Researcher: The target is a DUF1330 domain-containing protein from Spirochaetia: MAVEDLVGLCVTDEALYTKYREGMMPLLEKAGGYFRYDAKIQTELKSPVSHSINRIFIIGFPDQKSRDDFFSNPEYRAVRSEFFDKSVSAVSRLSQYKIEAAPGL

The starting nanobody, numbered sequentially along its chain, is: QWQLVESGGGLVQAGGSLRLSCTASGFTLSPFHMGWYRQTAGNEREWVAFIYKSGKIYYADSVKGRFTISRDNAKNTVYLQMNSLKPEDTAVYYCAALRPISGKLTYYWGQGTPVTVSS

The predicted pose of the binder on its target:
Amino acid sequence: MAVEDLVGLCVTDEALYTKYREGMMPLLEKAGGYFRYDAKIQTELKSPVSHSINRIFIIGFPDQKSRDDFFSNPEYRAVRSEFFDKSVSAVSRLSQYKIEAAPGL
Amino acid sequence: QWQLVESGGGLVQAGGSLRLSCTASGFTLSPFHMGWYRQTAGNEREWVAFIYKSGKIYYADSVKGRFTISRDNAKNTVYLQMNSLKPEDTAVYYCAALRPISGKLTYYWGQGTPVTVSS
């Protein structure tokens, strides 16, 4: 079963965050990962957290092992440390769930 | 001219050991993350062992406990000690120096050193 994370971020440096996405995307694709949804938030109307969320996305993987392998991949962790960690002040995993198949998105 | 040169590959029987070396010329390794990769015919290169510029180390599950990566910045060299070798470890082994540049990982590859493990 596929595993999906709904994630909200407070992005503080959009240019640097864009470099993170460029560096991580080939690694994500190799792991069978995908984005189901990805949006910038202009205005929040309700939130479960006190920090702002200005980026929200769903990241998915074909199974739990593929997810775990991706996030433990030292190539990914190098990209994360150079770009993500310096461009994001808060990360909130709003939900995680399993689905039977990743539809054609 | 920047080069990574691997050495120490060869033929060894199962259960044996080899020590691979990777020496940089024309540049200094210390600011780079260093990794060992391997490739079998018809497959993509896969990472095997990784040592960050900070000294933090990661291993692929298939080699954990058998392989040891280390670096000696004074000799501008990274090593892979391979113990308890198995026939499935047969591959061409590549050294890589990595760092993100302009928003992506940039790799500097060695030429590769073949390792054959016979049963």

Modeller: Every structure and binding outcome here is a computational prediction rather than a measurement.

Researcher: If the binder's Gly103 to Pro mutation is made in CDR3, would you expect stronger or weaker binding?

Modeller: Weaker, as predicted, so glycine stays. Neither version has a reliable placement on the target, so contacts cannot explain the difference.

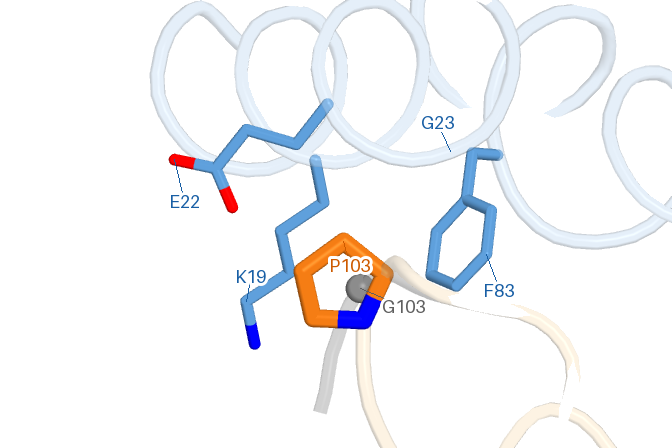
Gly103 to Pro, with the old side chain gray, the new one orange, and target Lys19, Glu22, Gly23 and Phe83 blue. These views use one predicted model apiece and draw its polar contacts as dashes; the discussion ignores those that don't recur across predictions.

Researcher: How would you classify Tyr107 to Arg, also in CDR3?

Modeller: As affinity-enhancing in the prediction, and it becomes the baseline. A credible pose now emerges, with Arg107 forming a salt bridge to target Glu75. That charge pairing, which tyrosine cannot offer, probably helps position the binder.

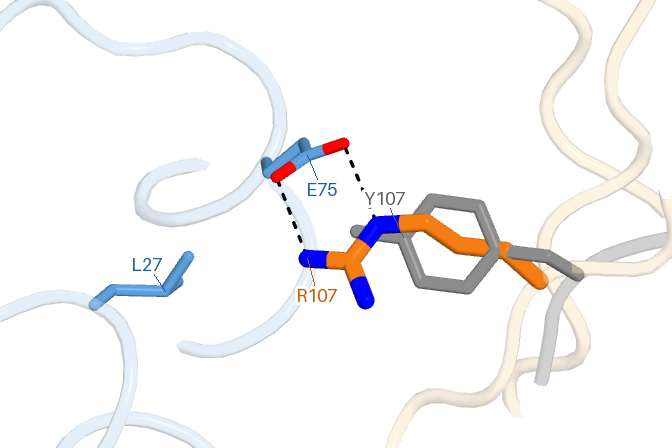
Tyr107 to Arg, with target Leu27 and Glu75.

Researcher: How does Tyr58 to Ser in CDR2 fare against that baseline?

Modeller: It is predicted to fare better and is kept. Tyrosine lies against target Arg77 and hydrogen-bonds to it, whereas serine hardly reaches it. Binder Tyr52 also loses its hydrogen bond to the backbone of target Pro74. These losses do not explain the gain.

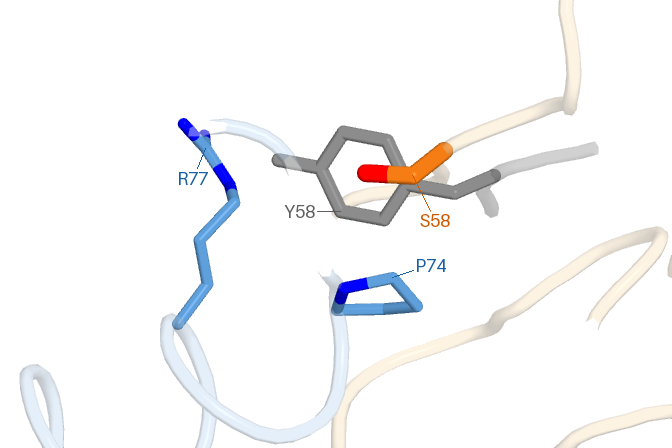
Tyr58 to Ser, with target Pro74 and Arg77.

Researcher: Would Tyr52 to Leu in CDR2 make a stronger or weaker binder?

Modeller: Stronger, by prediction, and it carries forward. Tyrosine touches target Pro74 and Arg77, while leucine rests on Ala78. Binder Phe50, Lys56 and Ser58 gain contact with target Glu75, Arg77 and Pro74, respectively. Meanwhile, binder Leu98 and Leu105 leave Glu75, and binder Gly103 loses a backbone hydrogen bond to target Gly23. The smaller side chain may let CDR2 settle closer to the helix.

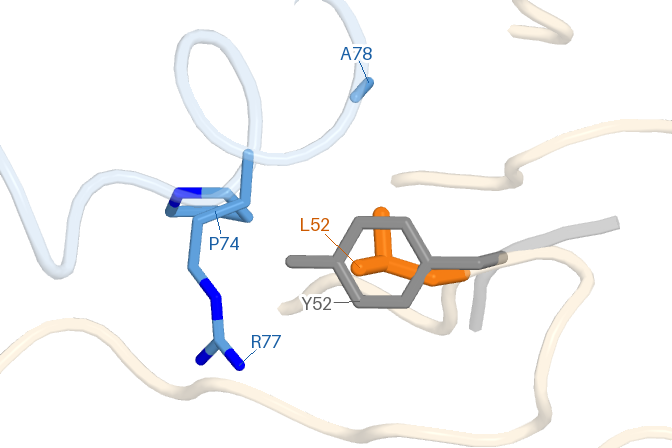
Tyr52 to Leu, with target Pro74, Arg77 and Ala78.

Researcher: Classify the design combining Leu52 to Lys and Arg107 to Gln.

Modeller: Strongly affinity-reducing in the model, so neither is kept. No dependable pose remains. Lysine puts a charge where leucine meets target Ala78, and neutral glutamine cannot retain the salt bridge to target Glu75. Either or both could be responsible.

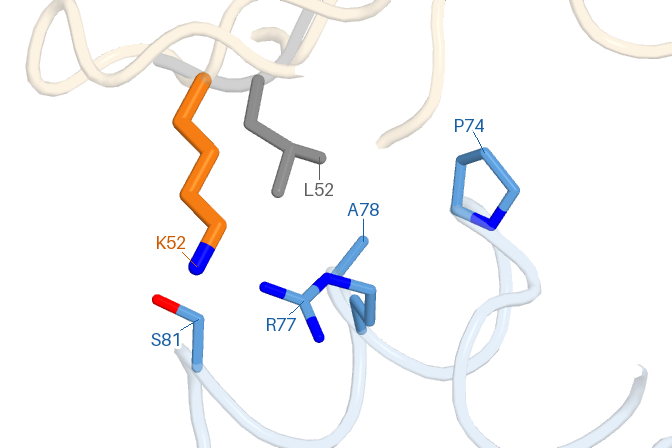
Leu52 to Lys, with target Pro74, Arg77, Ala78 and Ser81.

Researcher: How does Ser58 to Ile compare with the baseline?

Modeller: It is predicted to fare about equally, so serine stays. Isoleucine keeps the contact with target Pro74 and reaches Arg77, while binder Leu98 replaces Phe50 against target Glu75. The added bulk brings no clear benefit.

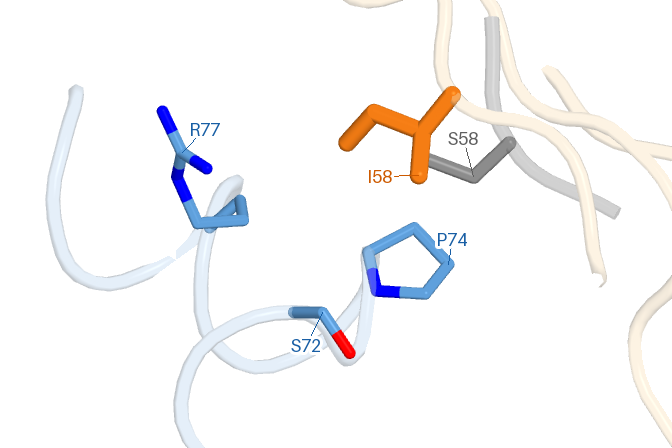
Ser58 to Ile, with target Ser72, Pro74 and Arg77.

Researcher: Would Leu52 to Ile strengthen or weaken binding?

Modeller: It weakens predicted binding, so leucine stays. Both touch target Ala78. Binder Gly103 regains its hydrogen bond to target Gly23, but binder Phe50 leaves target Glu75. Isoleucine branches nearer the backbone, which may suit this spot less well.

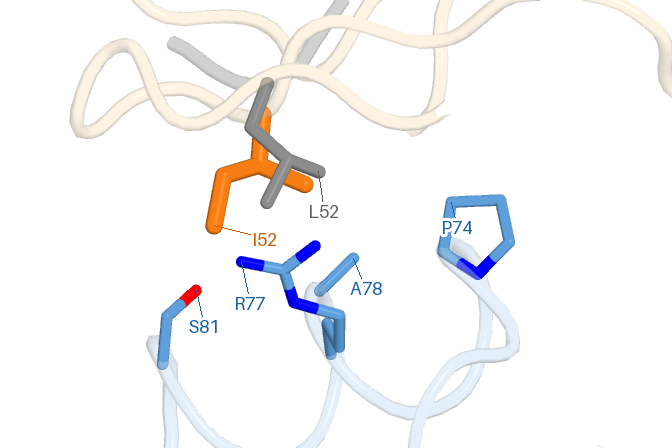
Leu52 to Ile, with target Pro74, Arg77, Ala78 and Ser81.

Researcher: Is Lys56 to Tyr in CDR2 affinity-enhancing, affinity-reducing or neutral?

Modeller: Affinity-reducing, as modelled, and it is dropped. Tyrosine keeps lysine's contact with target Arg77 while removing a positive charge beside it, and binder Leu52 now touches that arginine too. This looks favorable, so the contacts leave the result unexplained.

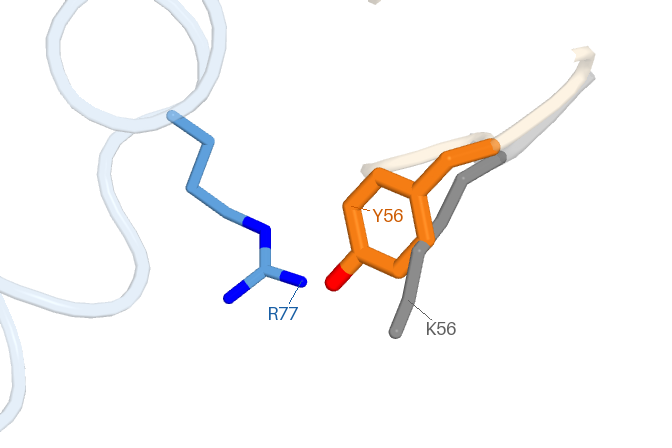
Lys56 to Tyr, with target Arg77.

Researcher: How does His33 to Leu in CDR1 fare?

Modeller: Far worse in the prediction, so histidine stays. It sits against target Ala78 and hydrogen-bonds to Glu82, whereas the leucine design has no convincing pose. Leucine's side chain cannot form that bond, suggesting that polarity matters here.

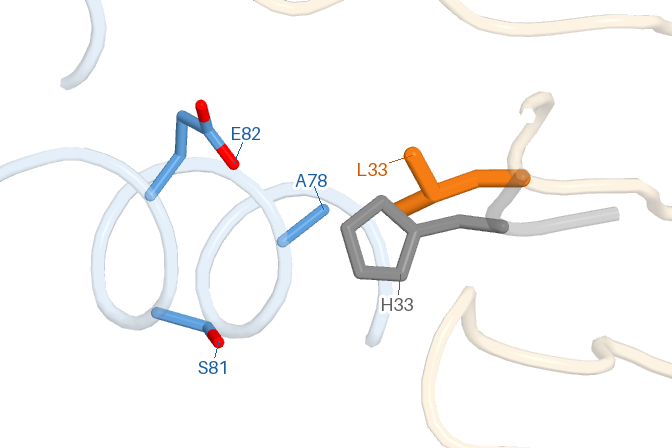
His33 to Leu, with target Ala78, Ser81 and Glu82.

Researcher: With Phe50 to Trp in CDR2, would you call the binder stronger or weaker?

Modeller: Predicted to be much weaker, so the baseline holds. Phenylalanine lies against target Pro74 and Glu75. With tryptophan the binder's placement becomes uncertain, perhaps because the larger ring does not fit.

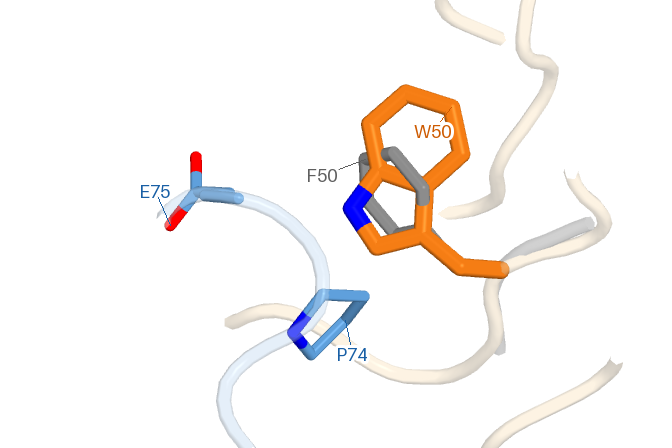
Phe50 to Trp, overlaid on the baseline pose, with target Pro74 and Glu75.

Researcher: Classify Pro100 to Asn in CDR3.

Modeller: Neutral for predicted affinity, so proline stays. Proline touches target Glu82, and asparagine adds Phe83. Binder Leu52 reaches target Arg77 and binder Ser58 hydrogen-bonds to it, but binder Phe50 loses target Glu75. These shifts may offset each other.

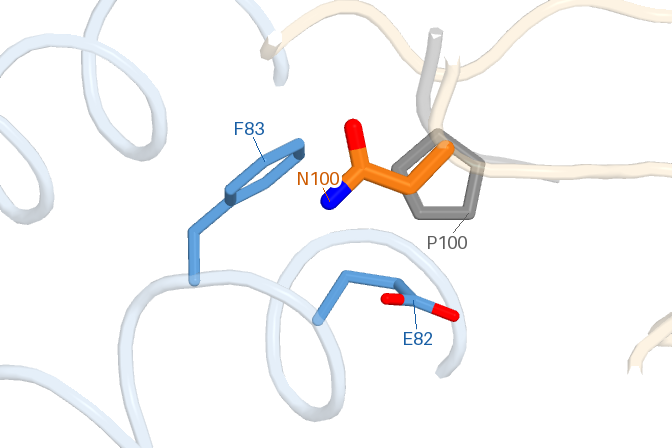
Pro100 to Asn, with target Glu82 and Phe83.

Researcher: How do Lys56 to Gln and Pro100 to His fare together?

Modeller: Far worse, by prediction, and both are dropped. Glutamine still touches target Arg77, without lysine's like charge, and histidine reaches beyond target Glu82 to Val79 and Phe83. Binder Ser58 gains a hydrogen bond to Arg77. However, binder Tyr37 and Phe50 leave target Glu75, and binder Leu105 leaves target Ala78. Those losses may outweigh the gains, though neither mutation can be singled out.

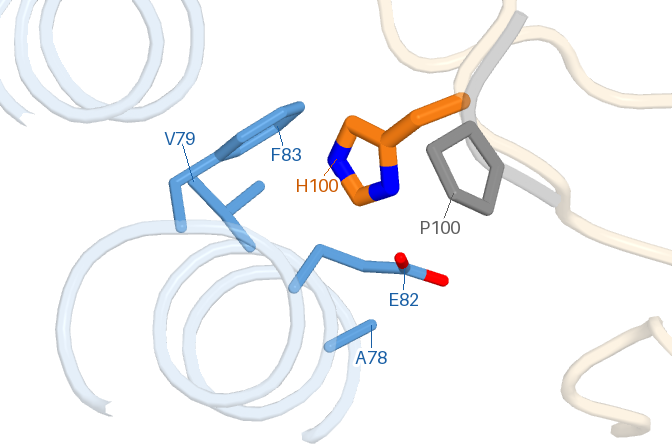
Pro100 to His, with target Ala78, Val79, Glu82 and Phe83.

Researcher: Would Phe50 to Leu give a stronger or weaker binder?

Modeller: Much weaker in the model, so phenylalanine stays. Without its ring against target Pro74 and Glu75, no trustworthy pose emerges. Together with the tryptophan result, this suggests a need for a particular size and shape.

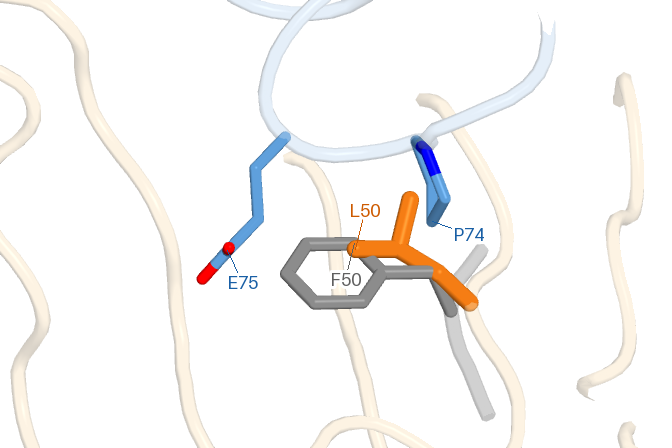
Phe50 to Leu, with target Pro74 and Glu75.

Researcher: How would you classify Pro100 to Ile?

Modeller: Neutral, as computed, and it is not kept. Isoleucine adds target Ala78, Val79 and Phe83 to proline's Glu82 contact. Binder Lys53 and Leu98 reach target Glu82 and Glu75, respectively, and binder Ser58 trades target Pro74 for a hydrogen bond to Arg77. But binder Phe50 loses Glu75 and binder Leu105 loses Ala78, so the packing seems merely redistributed.

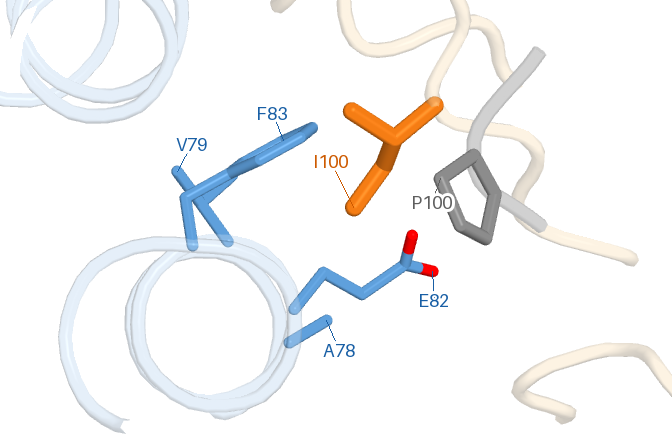
Pro100 to Ile, with target Ala78, Val79, Glu82 and Phe83.

Researcher: How does Ser58 to Tyr combined with Pro100 to Lys fare?

Modeller: It is predicted to fare better and becomes the baseline. The restored tyrosine extends serine's contact with target Pro74 to Ser72 and Arg77. Where proline only touches target Glu82, lysine forms a salt bridge and meets Phe83, despite lying near target Lys86. Binder Lys56 also leaves the like-charged Arg77. Since serine beat tyrosine earlier, the salt bridge is a plausible reason, but neither mutation is isolated on this baseline.

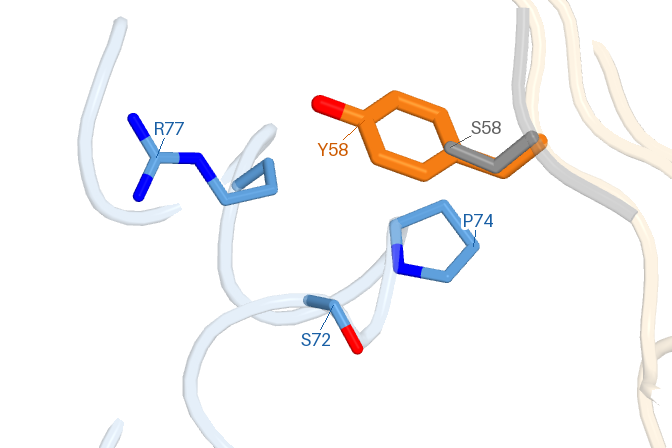
Ser58 to Tyr, with target Ser72, Pro74 and Arg77.

Researcher: Would Tyr58 to Arg make binding stronger or weaker?

Modeller: Much weaker, by prediction, so tyrosine stays. Arginine still touches target Pro74 but gives up the packing against Ser72 and Arg77. It also brings a positive charge close to Arg77, which probably repels it.

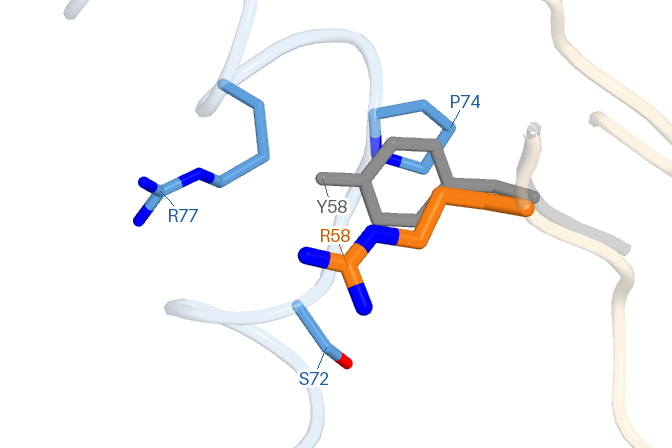
Tyr58 to Arg, with target Ser72, Pro74 and Arg77.

Researcher: Which design is best overall?

Modeller: The one carrying Tyr52 to Leu, Pro100 to Lys and Tyr107 to Arg. It is predicted to bind far better than the start, with moderate confidence in its interface.

Its sequence is: QWQLVESGGGLVQAGGSLRLSCTASGFTLSPFHMGWYRQTAGNEREWVAFILKSGKIYYADSVKGRFTISRDNAKNTVYLQMNSLKPEDTAVYYCAALRKISGKLTRYWGQGTPVTVSS

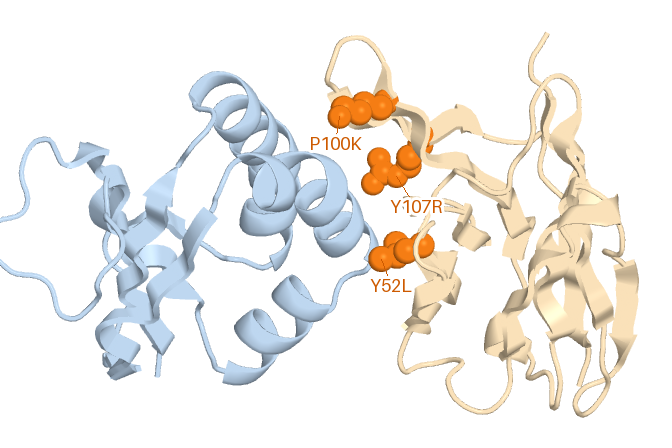
The final complex, with the target pale blue, the binder pale orange and side chains that differ from the start as orange spheres.

Researcher: What does this target want from a binder?

Modeller: The predictions favor positive charges facing the acidic residues of its helical stretch from Pro74 to Phe83. Binder Arg107 pairs with target Glu75, and binder Lys53 and Lys100 with target Glu82. Binder Tyr37 and His33 hydrogen-bond to those respective glutamates.

They also favor closely fitted nonpolar and aromatic side chains: binder Phe50 against target Pro74 and Glu75, and binder Leu52 against target Arg77 and Ala78. Binder Tyr58 covers target Pro74 and Arg77, though its advantage over serine is unsettled. Binder Trp47 on target Pro74, binder Leu105 along the helix, and binder Glu44 paired with target Lys30 also appear in the interface, but no mutation tests them.

In the binder, the predictions argue against leucine at 33, tryptophan or leucine at 50, isoleucine at 52, tyrosine at 56, and arginine at 58 beside target Arg77. Extra packing alone at binder position 100 brings no predicted gain.